Interviewer: The target is the E3 SUMO-protein ligase NSE2: MIVTQSQTNFICPITQLEMKKPVKNKVCGHTYEEEAIVRMIESKHRRRKKACCPKIGCSHTDVKMSDLVQDEALRRAIESHNKKRNRHSE

The starting nanobody is: QVQLQESGGGLVQAGGSLRLSCAVSGIPFDEYFLYWYRQAPGKQRELVAIIYDDGGTIYADSAKGRFTISRDNTKNTVYLQMDNLKPEDTAVYYCNALANYLHYWGQGTQVTVSS

Designer: Every structure and binding outcome here comes from prediction, not measurement.

Interviewer: Numbering each chain sequentially, suppose F33W is introduced into the binder's CDR1. What happens to binding?

Designer: Probably little change, so the starting design stays the current lead. Phe33 rests on the target's Met40. Tryptophan also reaches target Ile14 and Arg39, but the binder's His103 loses its hydrogen bond to target Gln16.

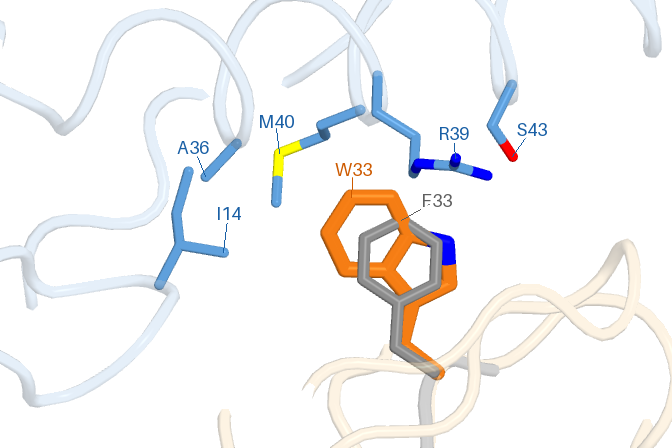
F33W beside Ile14, Arg39 and Met40, with the old side chain gray, the new one orange and target residues blue. Here and below, any dashes link polar atoms that lie close in one sampled model; the text follows the consensus of the predictions, so the two can differ.

Interviewer: Does the Y101E mutant, in CDR3, bind more tightly than the current lead?

Designer: No, predicted binding is essentially unchanged. Tyr101 lies against target Met40, Cys52 and Pro54 and hydrogen-bonds to the Cys52 backbone, whereas glutamate only grazes target Cys53. The contacts don't explain why that loss is tolerated.

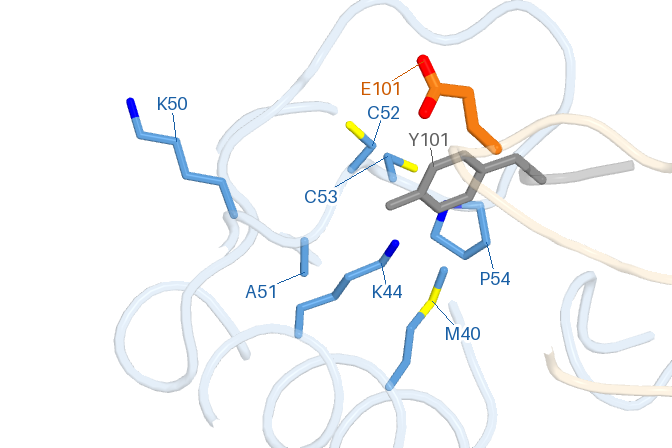
Y101E with target Met40, Cys52, Cys53 and Pro54.

Interviewer: Does G56A, in CDR2, favour or disfavour binding?

Designer: It is predicted to do neither. The added methyl turns a glancing contact with target Arg39 into packing, apparently too small a gain to matter.

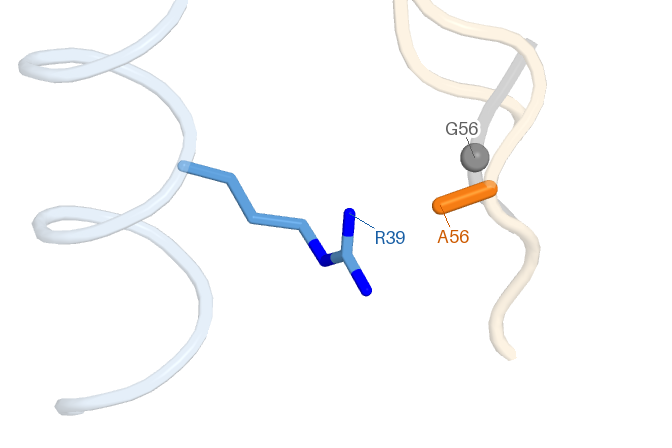
G56A next to target Arg39.

Interviewer: Suppose D53Y goes into CDR2. What happens?

Designer: Binding is expected to weaken. Asp53 hydrogen-bonds to target Ser43 and forms salt bridges with Arg46 and Arg47 on the same helix. Tyrosine removes the charge that probably anchors the loop, and the mutant cannot be placed reliably on the target.

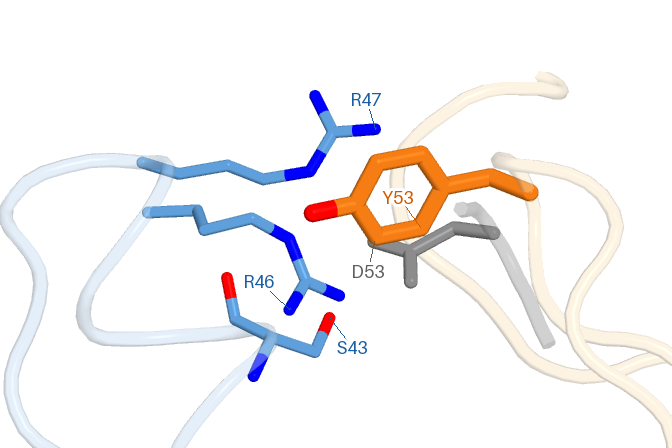
D53Y laid onto the earlier design's pose, near target Ser43, Arg46 and Arg47.

Interviewer: Next door, does D54A bind more tightly than the current lead?

Designer: Yes, far more tightly in the prediction, and it becomes the current lead. Asp54 packs and pairs its charge with target Arg46. With alanine the binder shifts, nestling this residue against target Ser43, Arg46 and Arg47, with a backbone hydrogen bond to Ser43.

Elsewhere, binder Asp30 gains a salt bridge to target Arg47, while binder Phe33 and Leu47 reach target Lys44 and Thr15, respectively. The binder gives up Tyr37's packing and His103's hydrogen bond with target Gln16, plus Tyr101's hydrogen bond to target Cys52. The smaller side chain seems to allow a fit against the helix that outweighs those losses.

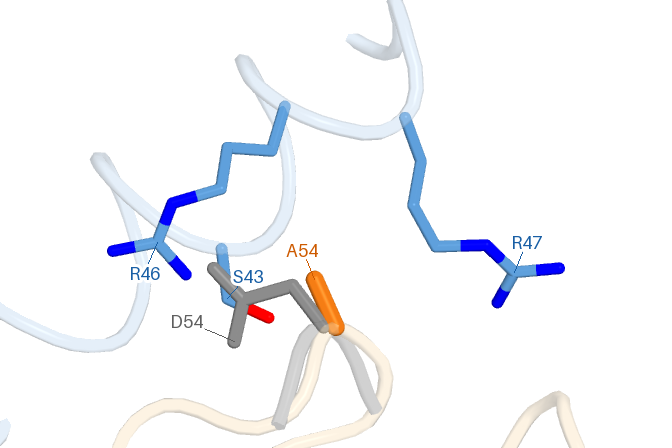
D54A with target Ser43, Arg46 and Arg47, the old binder laid onto the new pose.

Interviewer: With Ala54 in place, does E31D in CDR1 favour or disfavour binding?

Designer: Neither, as modelled, so it is not kept. Glu31 only brushes target Lys44 and Arg47, while aspartate forms a salt bridge with target Lys49. Surface charge pairs often yield little because water competes for both partners, which may apply here.

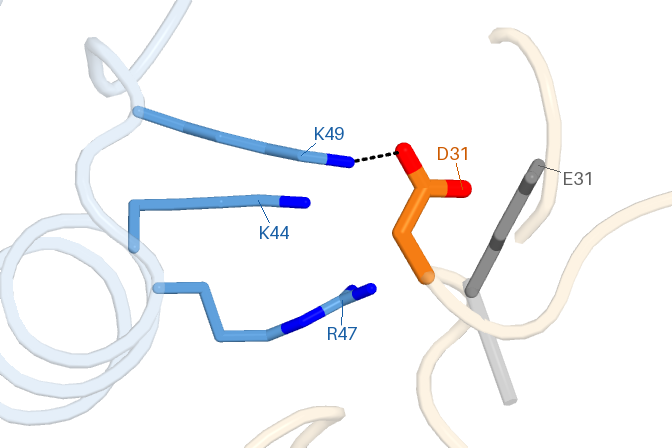
E31D among target Lys44, Arg47 and Lys49.

Interviewer: What would happen with Y52Q in CDR2?

Designer: Predicted binding weakens greatly. Tyr52 lies across target Arg39, Met40 and Ser43 and hydrogen-bonds to the backbone of target Ala36. Glutamine leaves the binder's position uncertain, presumably because it cannot replace the ring's broad surface.

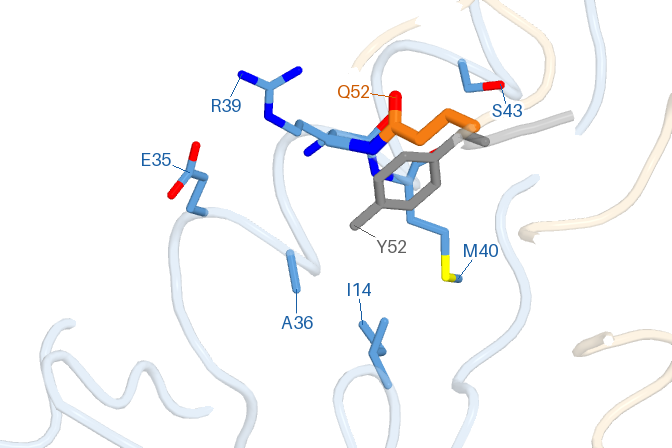
Y52Q facing target Ala36, Arg39, Met40 and Ser43.

Interviewer: Does D53Y tighten binding now that the current lead carries Ala54?

Designer: No, computed binding is much weaker. In this pose Asp53 hydrogen-bonds to target Ser43 and both packs and forms salt bridges with target Lys44 and Arg47. A bulky neutral ring cannot pair with those charges, and no dependable pose emerges.

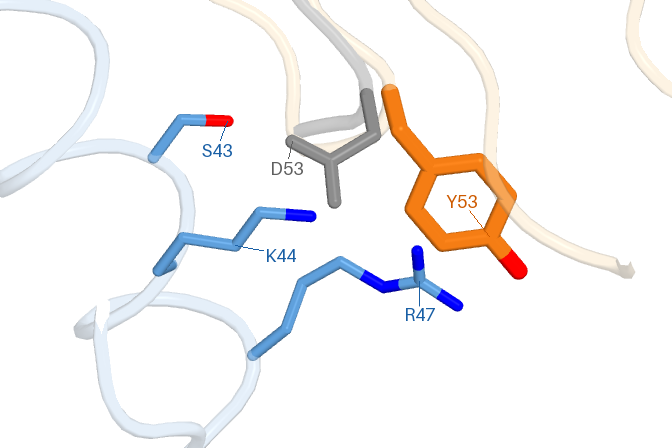
D53Y laid onto the earlier design's pose, beside target Ser43, Lys44 and Arg47.

Interviewer: Comment on whether D53Q favours or disfavours binding.

Designer: It strongly disfavours predicted binding. Glutamine can hydrogen-bond but cannot reproduce the salt bridges to target Lys44 and Arg47, and the placement is again uncertain. Polarity alone appears insufficient.

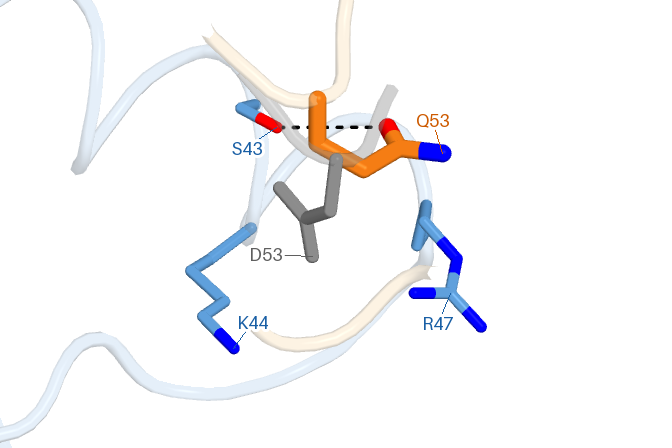
D53Q with target Ser43, Lys44 and Arg47.

Interviewer: Suppose Y101I is introduced. What happens to binding?

Designer: It is expected to weaken. Tyr101 now rests on target Pro54 and Ile56, while isoleucine holds no consistent contact, probably because it is too short to reach that loop. A new salt bridge between binder Glu31 and target Lys49 does not compensate.

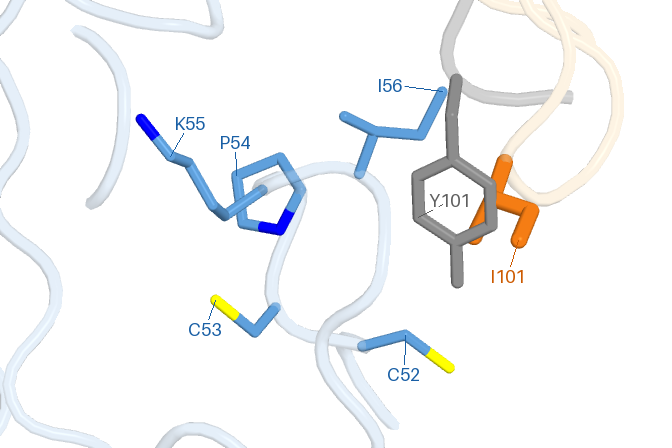
Y101I near target Pro54, Lys55 and Ile56.

Interviewer: Does the Y52G mutant bind more tightly than the current lead?

Designer: No, it is predicted to bind far more weakly. Glycine removes the whole side chain that covers target Arg39, Met40 and Ser43, and the binder finds no convincing position. Together with Y52Q, this suggests the tyrosine is a central support.

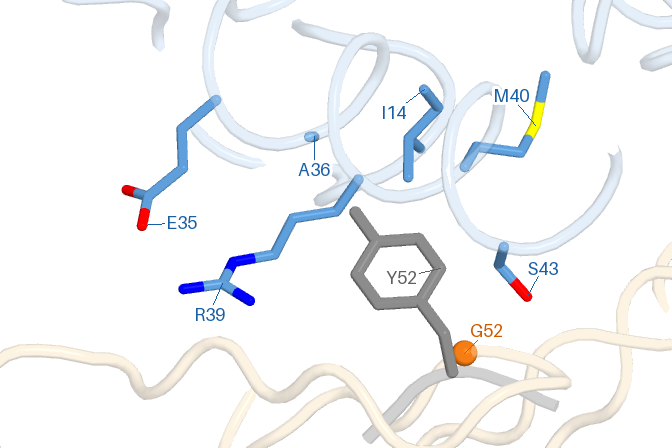
Y52G opposite target Ala36, Arg39, Met40 and Ser43.

Interviewer: Is A54E favourable or unfavourable for binding?

Designer: Strongly unfavourable, by prediction. Glutamate forms salt bridges with target Lys44 and Lys49, but lacks alanine's backbone hydrogen bond to target Ser43 and its contact with Arg46. Binder Tyr52 and Asp53 also lose packing against target Ser43 and Arg47, respectively. Matching charges apparently cannot pay for a disturbed fit.

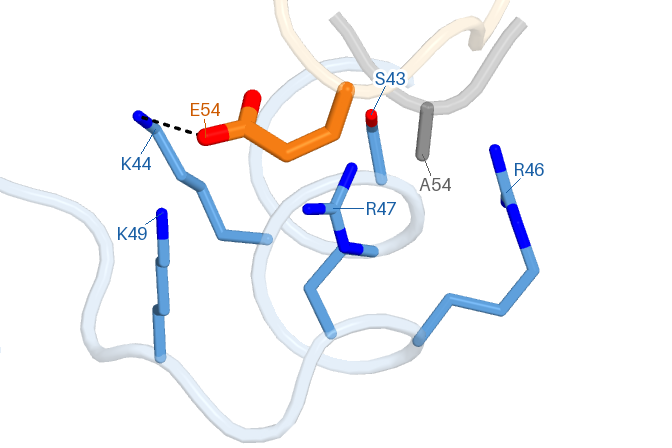
A54E among target Ser43, Lys44, Arg46, Arg47 and Lys49.

Interviewer: Suppose the binder takes Y101K. What follows?

Designer: Binding is predicted to improve, and this mutant, carrying D54A/Y101K, becomes the current lead. Lysine keeps tyrosine's packing against target Pro54 and Ile56 and adds hydrogen bonds to the backbones of target Cys53 and Cys58, although binder Leu47 loses contact with target Thr15. Its long chain probably delivers the amine to backbone carbonyls, which neither isoleucine nor glutamate can do.

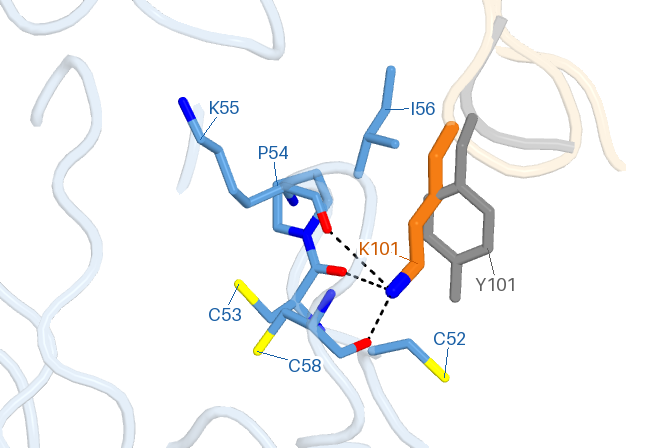
Y101K with target Cys53, Pro54, Ile56 and Cys58.

Interviewer: With Lys101 present, does A54E bind more tightly than the current lead?

Designer: No, modelled binding is far weaker. Glutamate touches target Ser43 and Arg47 but makes no salt bridge this time, and alanine's backbone hydrogen bond is gone. Binder Tyr52 and Asp53 lose packing with target Ala36 and Lys44, respectively, again suggesting that a long side chain here unsettles its neighbours.

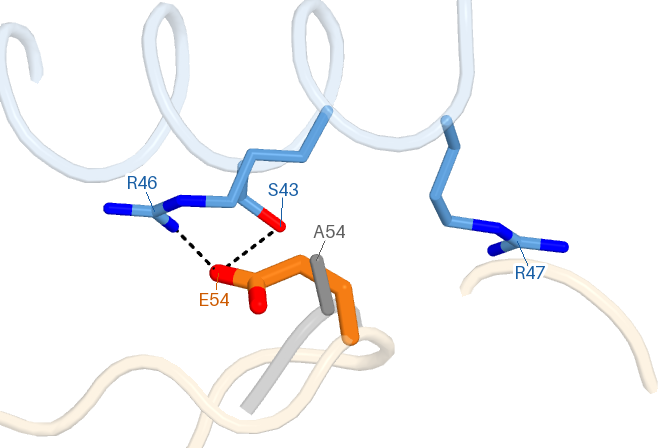
A54E beside target Ser43, Arg46 and Arg47.

Interviewer: And does A54G favour or disfavour binding?

Designer: It disfavours it in the prediction. Glycine makes backbone hydrogen bonds to target Ser43 and Arg46 but loses alanine's packing against both and against Arg47. The methyl seems useful for filling space, and perhaps for restraining the loop.

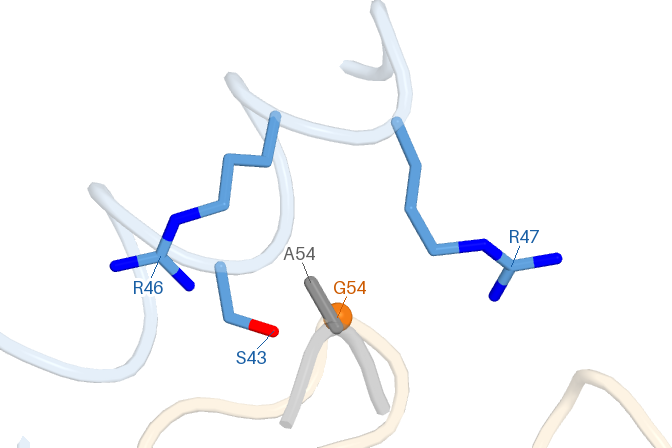
A54G against target Ser43, Arg46 and Arg47.

Interviewer: What would D53A do to binding?

Designer: It is expected to weaken sharply. Alanine cannot make aspartate's hydrogen bond to target Ser43 or its salt bridges to Lys44 and Arg47, and the pose becomes unreliable. Small, polar and aromatic replacements all fare worse, which points to the missing carboxylate.

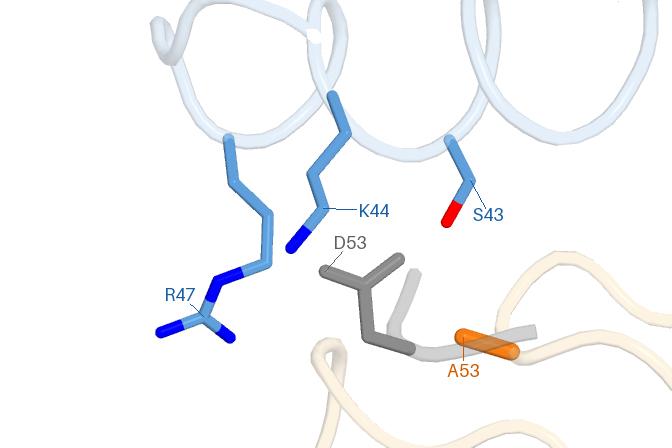
D53A near target Ser43, Lys44 and Arg47.

Interviewer: Does F33W, added to the current lead, bind more tightly?

Designer: No, predicted binding is much weaker. Phe33 now sits against target Met40 and Lys44, and tryptophan trades Lys44 for target Ile14. Binder Asp30 loses its backbone hydrogen bond to target Arg47, and binder Tyr52 loses packing with target Ala36 and Ser43. The same mutation is neutral in the starting design, so the shifted interface may have less room for a larger ring.

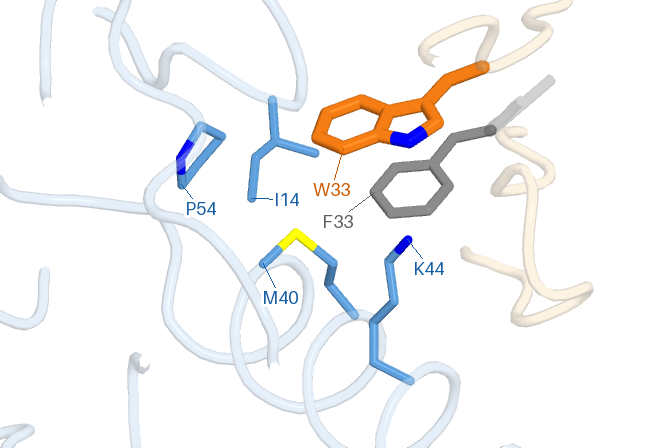
F33W with target Ile14, Met40, Lys44 and Pro54.

Interviewer: Comment on whether Y35F, in CDR1, favours or disfavours binding.

Designer: It favours predicted binding and gives a new current lead. Tyr35 packs against target Ile14 and hydrogen-bonds to its backbone. Phenylalanine keeps the packing, and binder His103 now bonds to that backbone, while binder Leu47 loses contact with target Leu17. Removing the hydroxyl may let the histidine take over its role.

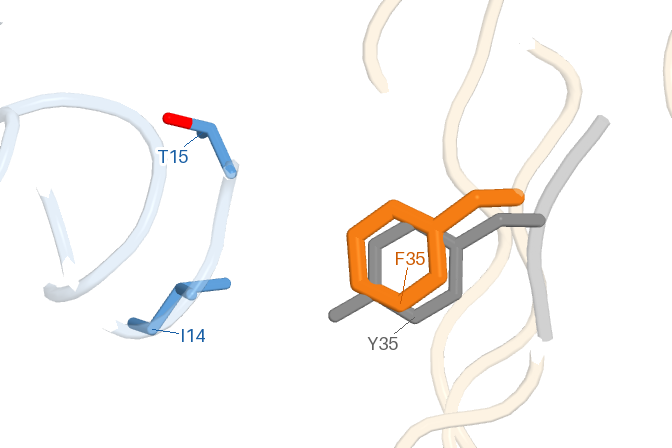
Y35F beside target Ile14 and Thr15.

Interviewer: Which design comes out best overall?

Designer: The Y35F/D54A/Y101K mutant, which has a confidently modelled interface and is predicted to bind far better than the start. Its sequence is: QVQLQESGGGLVQAGGSLRLSCAVSGIPFDEYFLFWYRQAPGKQRELVAIIYDAGGTIYADSAKGRFTISRDNTKNTVYLQMDNLKPEDTAVYYCNALANKLHYWGQGTQVTVSS

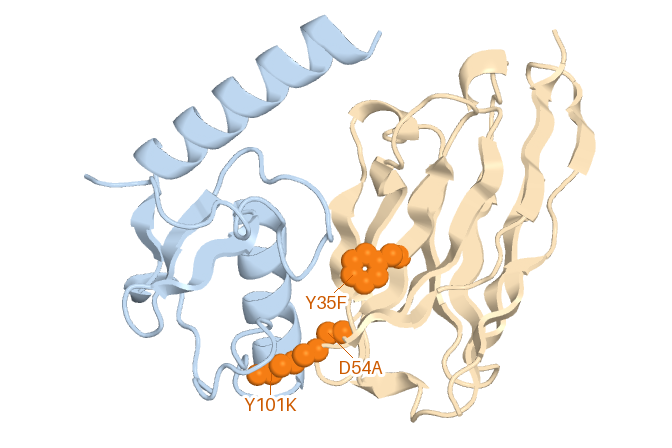
The whole final complex, with the target pale blue, the binder pale orange and the Y35F/D54A/Y101K side chains as orange spheres.

Interviewer: What does this target want from a binder?

Designer: The predictions favour a CDR2 fitted closely to the target's basic helix. On the binder, that means Tyr52 for broad packing, Asp53 for salt bridges to target Lys44 and Arg47, and a small Ala54. In CDR1, Asp30 and Glu31 add charge pairs, while Phe33 and Phe35 cover target Met40 and Ile14. In CDR3, the long Lys101 and His103 offer hydrogen bonds to the backbone of the target's loops.

They argue against removing the binder's ring at 52 or its carboxylate at 53, placing an acid or glycine at 54, using isoleucine at 101, or enlarging Phe33 once Ala54 and Lys101 are present. Even on this positively charged surface, they favour a close fit over extra salt bridges.